# Mutating a nanobody against a Granulicella response regulator receiver protein

The target, a response regulator receiver protein from Granulicella: MKILIVDDELVVARTLSLIFEKHGFEVTTAYSAGEALIAAMSQVPDLVICDIDMPGRDGVDLMLDLGRELPGCPILVLTGLYGSLGRVQDTAKGLRQKVQILTKPCQPAELLREAGTMLKTA

The starting nanobody, numbered sequentially along its chain: QVQLVESGGGLVQVGGSLRLSCVVSGSVSEDDAMGWYRQAPGKRREMVADIYIGDVTDYAGSVKGRFTISRDNAKKTSYLQMNNVKPEDTGVYYCRLVFWGDYWGQGTQVTVSS

This is the structural model for those sequences.
């Protein structure tokens, strides 16, 4: 099972990558929405895990890109900002793929459990 | 909730050594990364070292080879061993839990004197 992790903060992306690799996932990381789309188009992941709060093009922009280019790819969104939650929910309603939202703070075990549920066997 | 308490700061002479400790209280995952950051007066807080699951480490270029980060998961403690300190290492050192909650300590002052 291949997971694409998207977060602009290197230490967060690396933390998530190592956690998922420990649990048997093949992980690719991207540090921007643009980088993430390129990576996803190159090797289609089984799940995208994306932080919303990225400079420039944010996670909502990436959701829209993925909805257009990879409508079969589920997205797990991480958000910490109240204002962003509404935008994320509205965007998710317009997408064809499975979208789930986790609010920060969340523990790594919760993230792993939700990712596994979205992958159905992962 | 979760609290991070740094200790071990103080005055150290150029070329000397100092060991900082950070104790985490509360419920925390061993899978989260711990880090040390520092802030000199008038500057932005910068990364010094991070330690990840499986004891994978990263260091800022300015401290590589001189500082060592480690952790003791049973004690919920992170350590920063500072060797061969330089005047530019002066600042407030903060402990951080990276992903879960993004928690920071109150900071401990390190002052390098000649």
């Amino acid at each position: 099972m291949k997971i694409l992790i998207v977060d602009d903060e290197l230490v967060v992306a690396r933390t998530l990558s190592l956690i998922f690799e420990k649990h048997g996932f093949e992980v690719t990381t991207a540090y921007s929405a643009g980088e993430a789309l390129i990576a996803a188009m190159s090797q289609v992941p089984d799940l995208v895990i994306c932080d919303i709060d990225m400079p420039g093009r944010d996670g909502v922009d990436l959701m829209l890109d993925l909805g257009r280019e990879l409508p079969g790819c589920p997205i797990l969104v991480l958000t910490g900002l109240y204002g962003s939650l509404g935008r994320v929910q509205d965007t998710a309603k317009g997408l064809r793929q499975k979208v789930q939202i986790l609010t920060k703070p969340c523990q790594p075990a919760e993230l792993l459990r939700e990712a596994g549920t979205m992958l159905k066997t992962a | 909730q979760v609290q991070l308490v740094e200790s071990g700061g103080g005055l150290v002479q150029v070329g000397g050594s100092l060991r900082l400790s950070c104790v985490v209280s509360g419920s925390v995952s061993e899978d989260d990364a711990m880090g040390w950051y520092r802030q000199a007066p008038g500057k932005r807080r910068e990364m010094v070292a991070d330690i990840y699951i499986g004891d994978v480490t990263d260091y800022a270029g300015s401290v590589k080879g001189r500082f060592t980060i480690s952790r003791d998961n049973a004690k919920k403690t992170s350590y920063l061993q500072m060797n061969n300190v330089k005047p530019e290492d002066t600042g407030v050192y903060y402990c951080r839990l990276v992903f879960w909650g993004d928690y920071w300590g109150q900071g401990t002052q390190v002052t390098v004197s000649s």

All structures and binding effects here come from computation, not measurement.

## D31P/F99Y

Binder D31 touches target I19 and P108 and forms a salt bridge with K22, while binder F99 lies against target L16, L78, C106, P108 and L111. Is D31P/F99Y expected to keep, gain or lose binding?

It is likely to lose a great deal, so the starting nanobody remains the parent sequence. No reliable binding arrangement emerges. Proline may distort CDR1, or tyrosine's hydroxyl may be unwelcome among nonpolar residues.

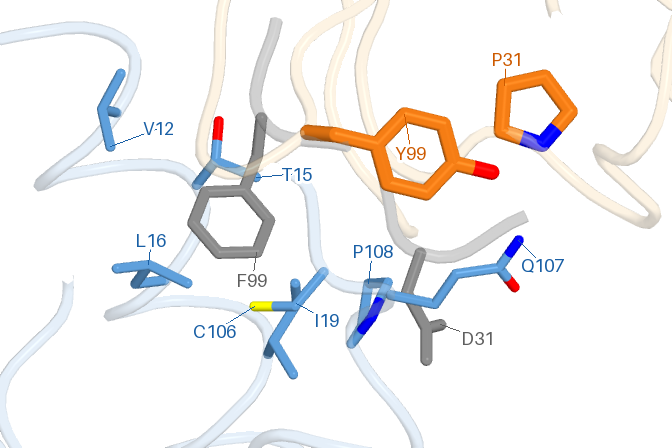
D31P/F99Y near target L16, I19 and P108, with old side chains gray, new ones orange and target residues blue. These views use one predicted model apiece and draw its polar contacts as dashes; only those that persist from model to model count as bonds in the text.

## Y52F

Y52, in the binder's CDR2, rests on target V11, R14, T15 and L18. Would Y52F be a predicted gain or loss for binding?

Neither one, and the parent sequence stays. F52 keeps the same partners, suggesting that the hydroxyl is dispensable. Binder S27 and S29 add backbone hydrogen bonds to target Q107, without evident benefit.

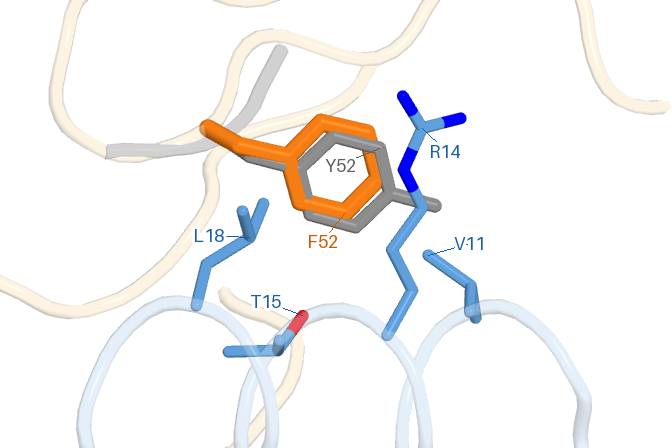
Y52F beside target V11, R14, T15 and L18.

## A33Y

The small A33 of CDR1 sits against target T15. Does A33Y make the modelled binder stickier?

No, far less sticky, and the mutation is dropped. The variant cannot be placed with confidence, perhaps because a space suited to a methyl group cannot hold a ring.

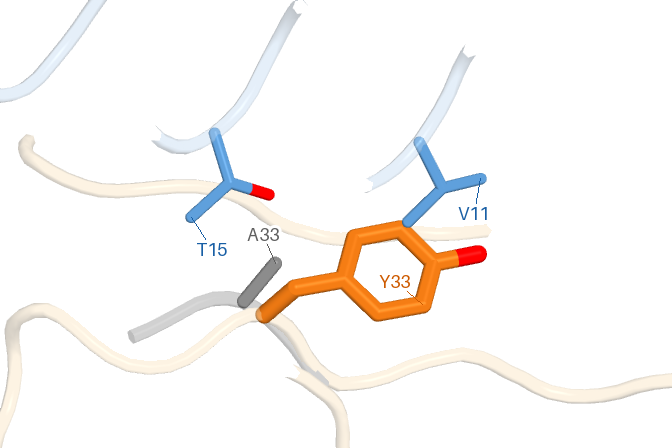
A33Y beside target V11 and T15.

## R96N

R96 in CDR3 forms a salt bridge with target E9. Should we expect R96N to keep, gain or lose binding?

Expect a large loss, so arginine stays. The bound position becomes uncertain. Short, neutral asparagine probably cannot replace the charge pairing.

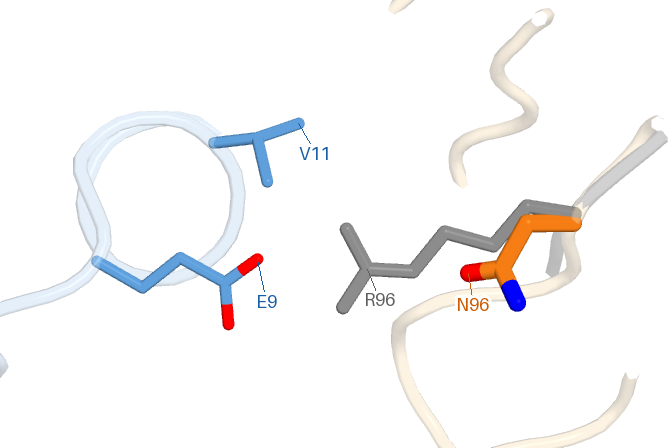
R96N laid onto the parent's pose, near target E9 and V11.

## D31Q/F99K

Binder D31 pairs with target K22, and binder F99 covers the patch around target L16 and L78. Would D31Q/F99K be a gain or a loss?

A large predicted loss, and both mutations are discarded. There is no dependable complex to inspect. Burying lysine's charge in a greasy patch is a plausible cost, though glutamine may contribute.

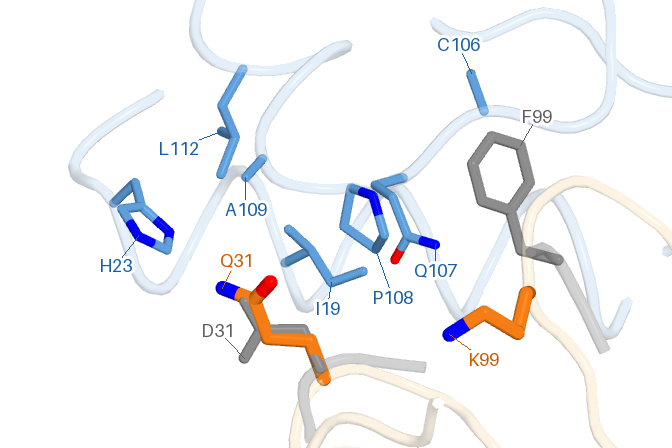
D31Q/F99K near target I19, C106 and P108.

## G54D/V98L

G54 in CDR2 has no lasting contact with the target, while V98 in CDR3 touches target V11 and V12. Does G54D/V98L make the binder stickier?

No, it is predicted to be less sticky and is set aside. Its placement is unclear. Leucine may crowd the target's valines, or the binder's loop may need glycine's flexibility.

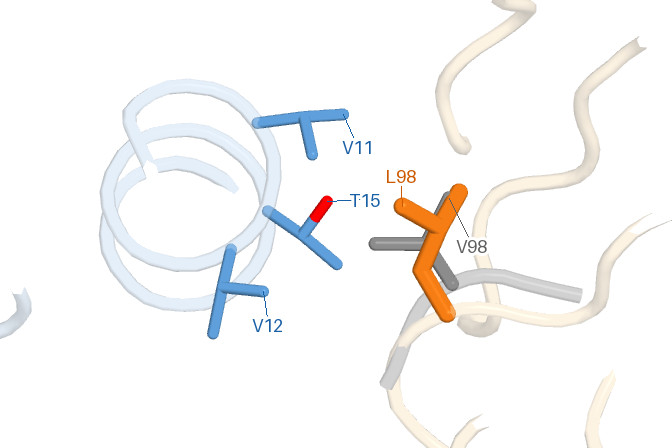
V98L beside target V11, V12 and T15.

## I53Y/G101Y

I53 in CDR2 contacts target L18 and K22, and G101 in CDR3 grazes target P105. Is I53Y/G101Y likely to keep, gain or lose binding?

Likely to keep it about level, leaving the parent sequence in place. Y101 rests on target P105, while Y53 retains only target K22. With other binder contacts also shifting, gains and losses may cancel.

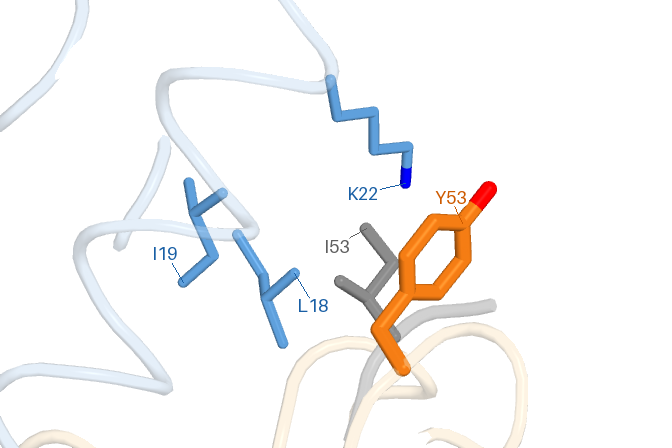
I53Y beside target L18, I19 and K22.

## A33I/V56Y

Binder A33 meets target T15, and V56 in CDR2 brushes target R14. Would A33I/V56Y help or hurt binding?

It is predicted to hurt badly and is not kept. No convincing arrangement appears. Crowding at binder position 33 would fit the A33Y result, although V56Y could share the blame.

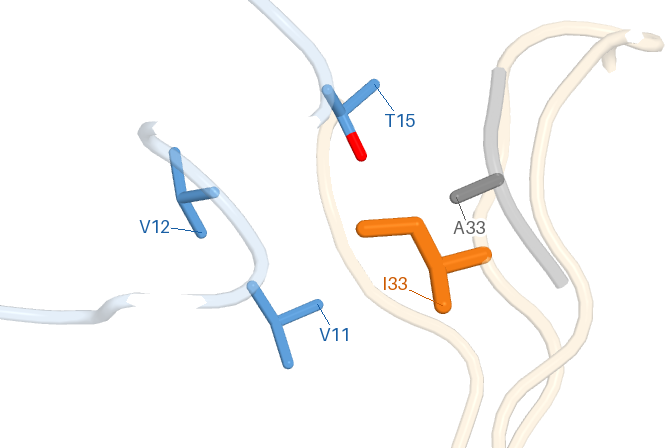
A33I beside target V11, V12 and T15.

## S29H/D50E

S29 in CDR1 touches target P108, and D50 in CDR2 touches target V11. Is the modelled binder stickier with S29H/D50E?

No, less sticky, so the parent sequence stands. Both replacements are larger and may fit poorly, but without a trustworthy complex the cause remains open.

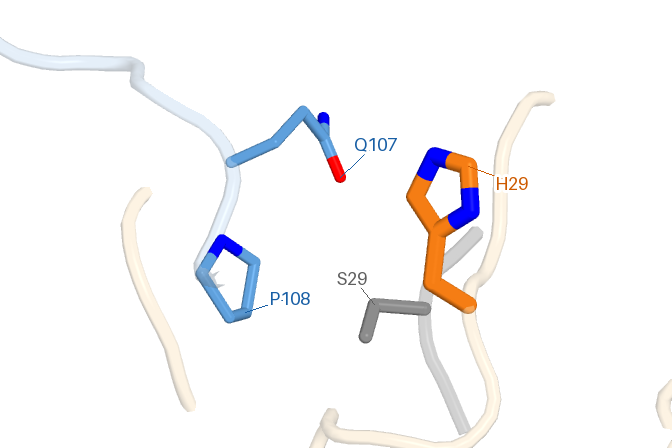
S29H beside target Q107 and P108.

## R96H

This round returns to binder R96, the charged partner of target E9. Is R96H expected to keep, gain or lose binding?

It is likely to lose heavily, and arginine is retained. The variant has no well-defined position on the target. Like asparagine, histidine is shorter than arginine, and it is mostly uncharged, suggesting that this site needs reach, positive charge or both.

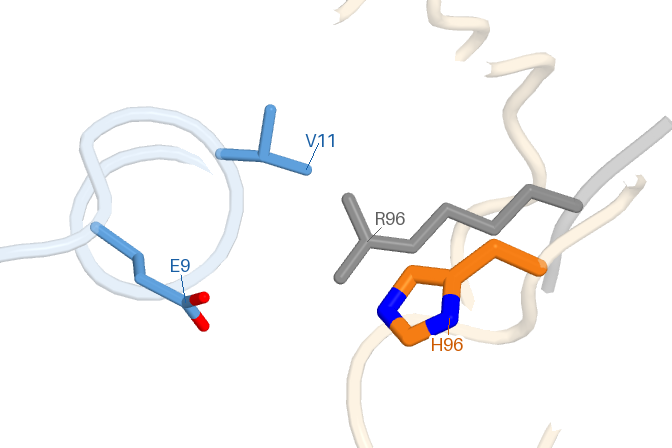
R96H near target E9 and V11.

## Y52W/I53T

Binder Y52 lies along the target helix from V11 to L18, and binder I53 continues across target L18 and K22. Would Y52W/I53T be a gain or a loss?

A predicted loss, so neither mutation is carried forward. The binding geometry is uncertain. Tryptophan may be too broad, or the smaller, more polar threonine may cover target L18 poorly.

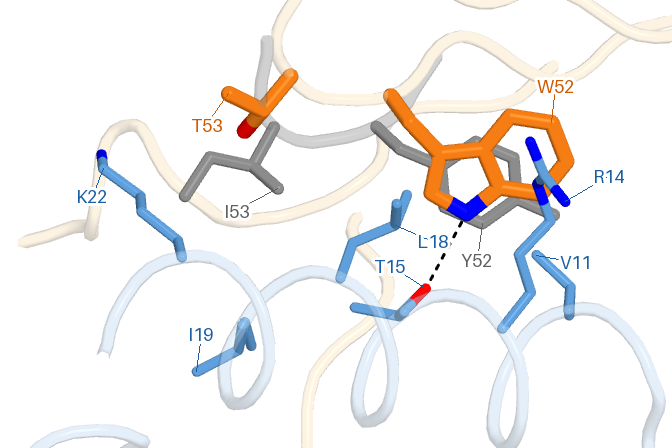
Y52W/I53T along target V11, R14, L18 and K22.

## G101D

Binder G101 has no side chain and only skims target P105. Does G101D make this binder stickier?

Yes, much stickier in the prediction, and the variant becomes the parent sequence. D101 itself makes no persistent contact with the target. Nearby, binder F99 gains target T15 and I19, and binder W100 gains target L16. In CDR1, S29 leaves target P108, and D31 leaves target I19 and K22.

Direct contacts do not explain the gain. Aspartate may favor a CDR3 shape that presents the neighboring aromatic rings better.

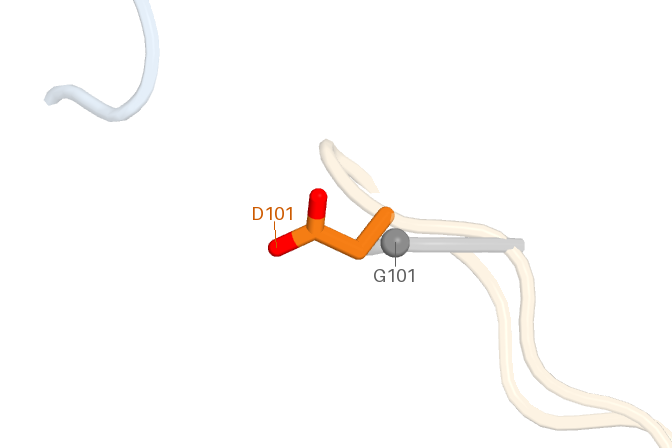
G101D, with the old binder laid onto the new pose and no target residue near enough to draw.

## D58W/W100K

D58 in CDR2 forms a salt bridge with target R14. W100 in CDR3 nestles among target L16, L78, K104, P105 and C106, hydrogen bonding to the C106 backbone. Should D58W/W100K be expected to keep, gain or lose binding?

A severe loss is likely, and the pair is rejected. The binder sits differently, with W58 on target T15, L16 and P108, and K100 making no stable contact. The new tryptophan may be drawn to the nonpolar patch that the old one vacates.

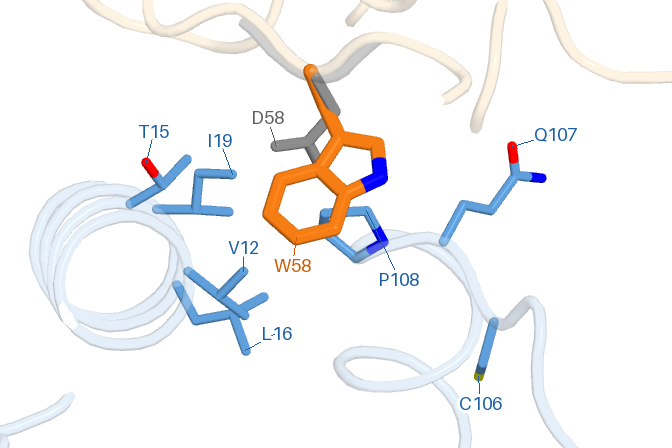
D58W near target T15, L16 and P108, with the old binder laid onto the new pose.

## I53M/V98A

Binder I53 now touches target L18, and binder V98 touches target V11. Would I53M/V98A be a gain or a loss for binding?

A predicted gain, and both mutations join the parent sequence. M53 spans target L18 and I19, A98 scarcely reaches target V11, and binder W100 picks up target V12. Methionine's length may help, or alanine may let CDR3 settle closer, but this round cannot separate the two.

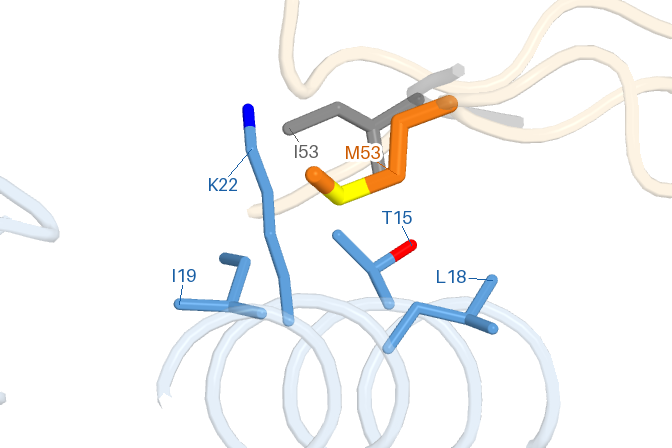
I53M beside target T15, L18, I19 and K22.

## D31E/F99M

In this parent sequence, D31 touches target I19, and F99 covers target T15, L16 and I19. Does D31E/F99M make the modelled binder stickier?

No, less sticky, and the pair is dropped. E31 reaches target I19 and P108, while M99 meets T15 and P108 but gives up L16 and I19. Binder E30 gains a salt bridge to target K22 as binder D58 loses its own to R14. Flexible methionine may cover the target helix less well than a flat ring.

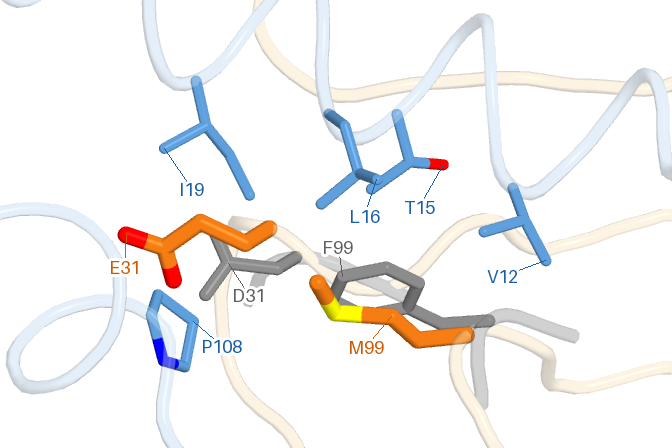
D31E/F99M near target T15, L16, I19 and P108.

## D31Y/M53I

Binder D31 contacts target I19, and binder M53, which here reverts to isoleucine, contacts target L18 and I19. Is D31Y/M53I expected to keep, gain or lose binding?

Likely to gain it, and this becomes the parent sequence. Y31 lies across target I19 and P108, while binder I53 keeps L18 and, like binder F99, releases I19. Tyrosine plausibly suits this nonpolar surface better than aspartate, though its effect is not isolated from the reversion.

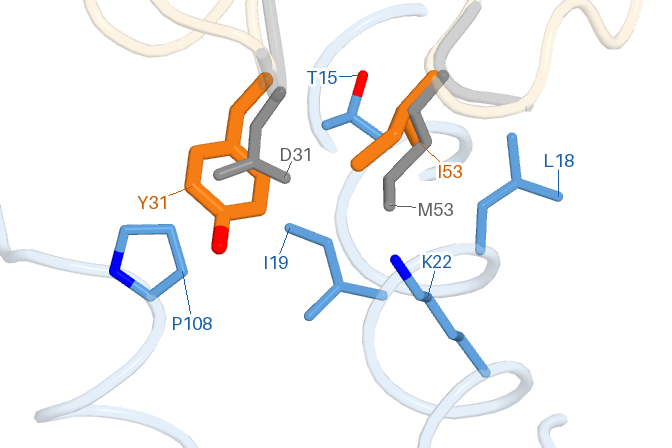
D31Y/M53I near target L18, I19, K22 and P108.

## W100V

Binder W100 fits among target V12, L16, K104, P105 and C106, with its hydrogen bond to the C106 backbone. Would W100V be a gain or a loss?

A large predicted loss, so tryptophan stays. V100 touches target L16, L78 and K104 but lacks the hydrogen bond. Valine probably fills too little of the site, and added contacts from binder Y31 and Y52 do not compensate.

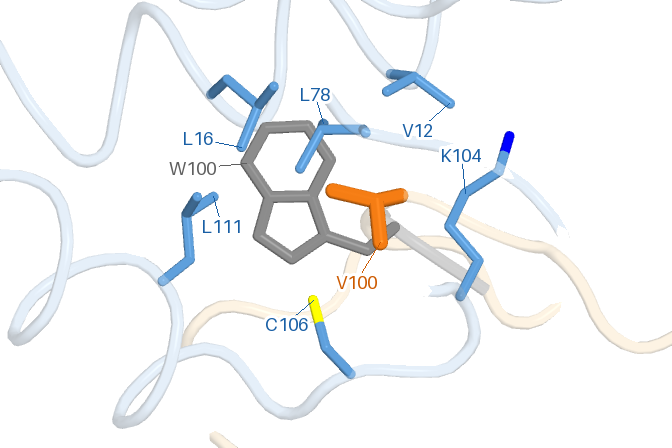
W100V near target L16, L78, K104 and C106, with the old binder laid onto the new pose.

## What does this target want from a binder?

The best design carries D31Y/V98A/G101D and is predicted to bind far better than the starting nanobody: QVQLVESGGGLVQVGGSLRLSCVVSGSVSEYDAMGWYRQAPGKRREMVADIYIGDVTDYAGSVKGRFTISRDNAKKTSYLQMNNVKPEDTGVYYCRLAFWDDYWGQGTQVTVSS

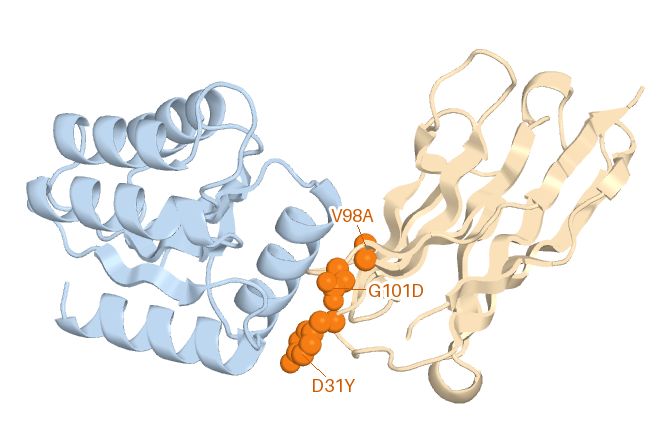
The final complex, with the target pale blue, the binder pale orange and the D31Y/V98A/G101D side chains as orange spheres.

The predictions favor an aromatic center in CDR3: F99 against target V12, T15 and L16, and W100 bridging that helix and the target's K104–C106 loop. Along the helix, they favor tyrosine or phenylalanine at binder position 52, with nonpolar side chains at 53 and 56 covering target L18. Binder R96 pairs with target E9 and tolerates neither replacement tried, while binder D58 pairs with target R14.

Aspartate at binder position 101 gives the clearest predicted gain, apparently indirectly. Y31 over target I19 and P108 and a small residue at binder position 98 also look favorable, though each arrives with another mutation.

The predictions argue against removing binder R96 or W100. On the less certain evidence of paired mutations, they also discourage replacing F99 or adding bulk at binder positions 33 and 98.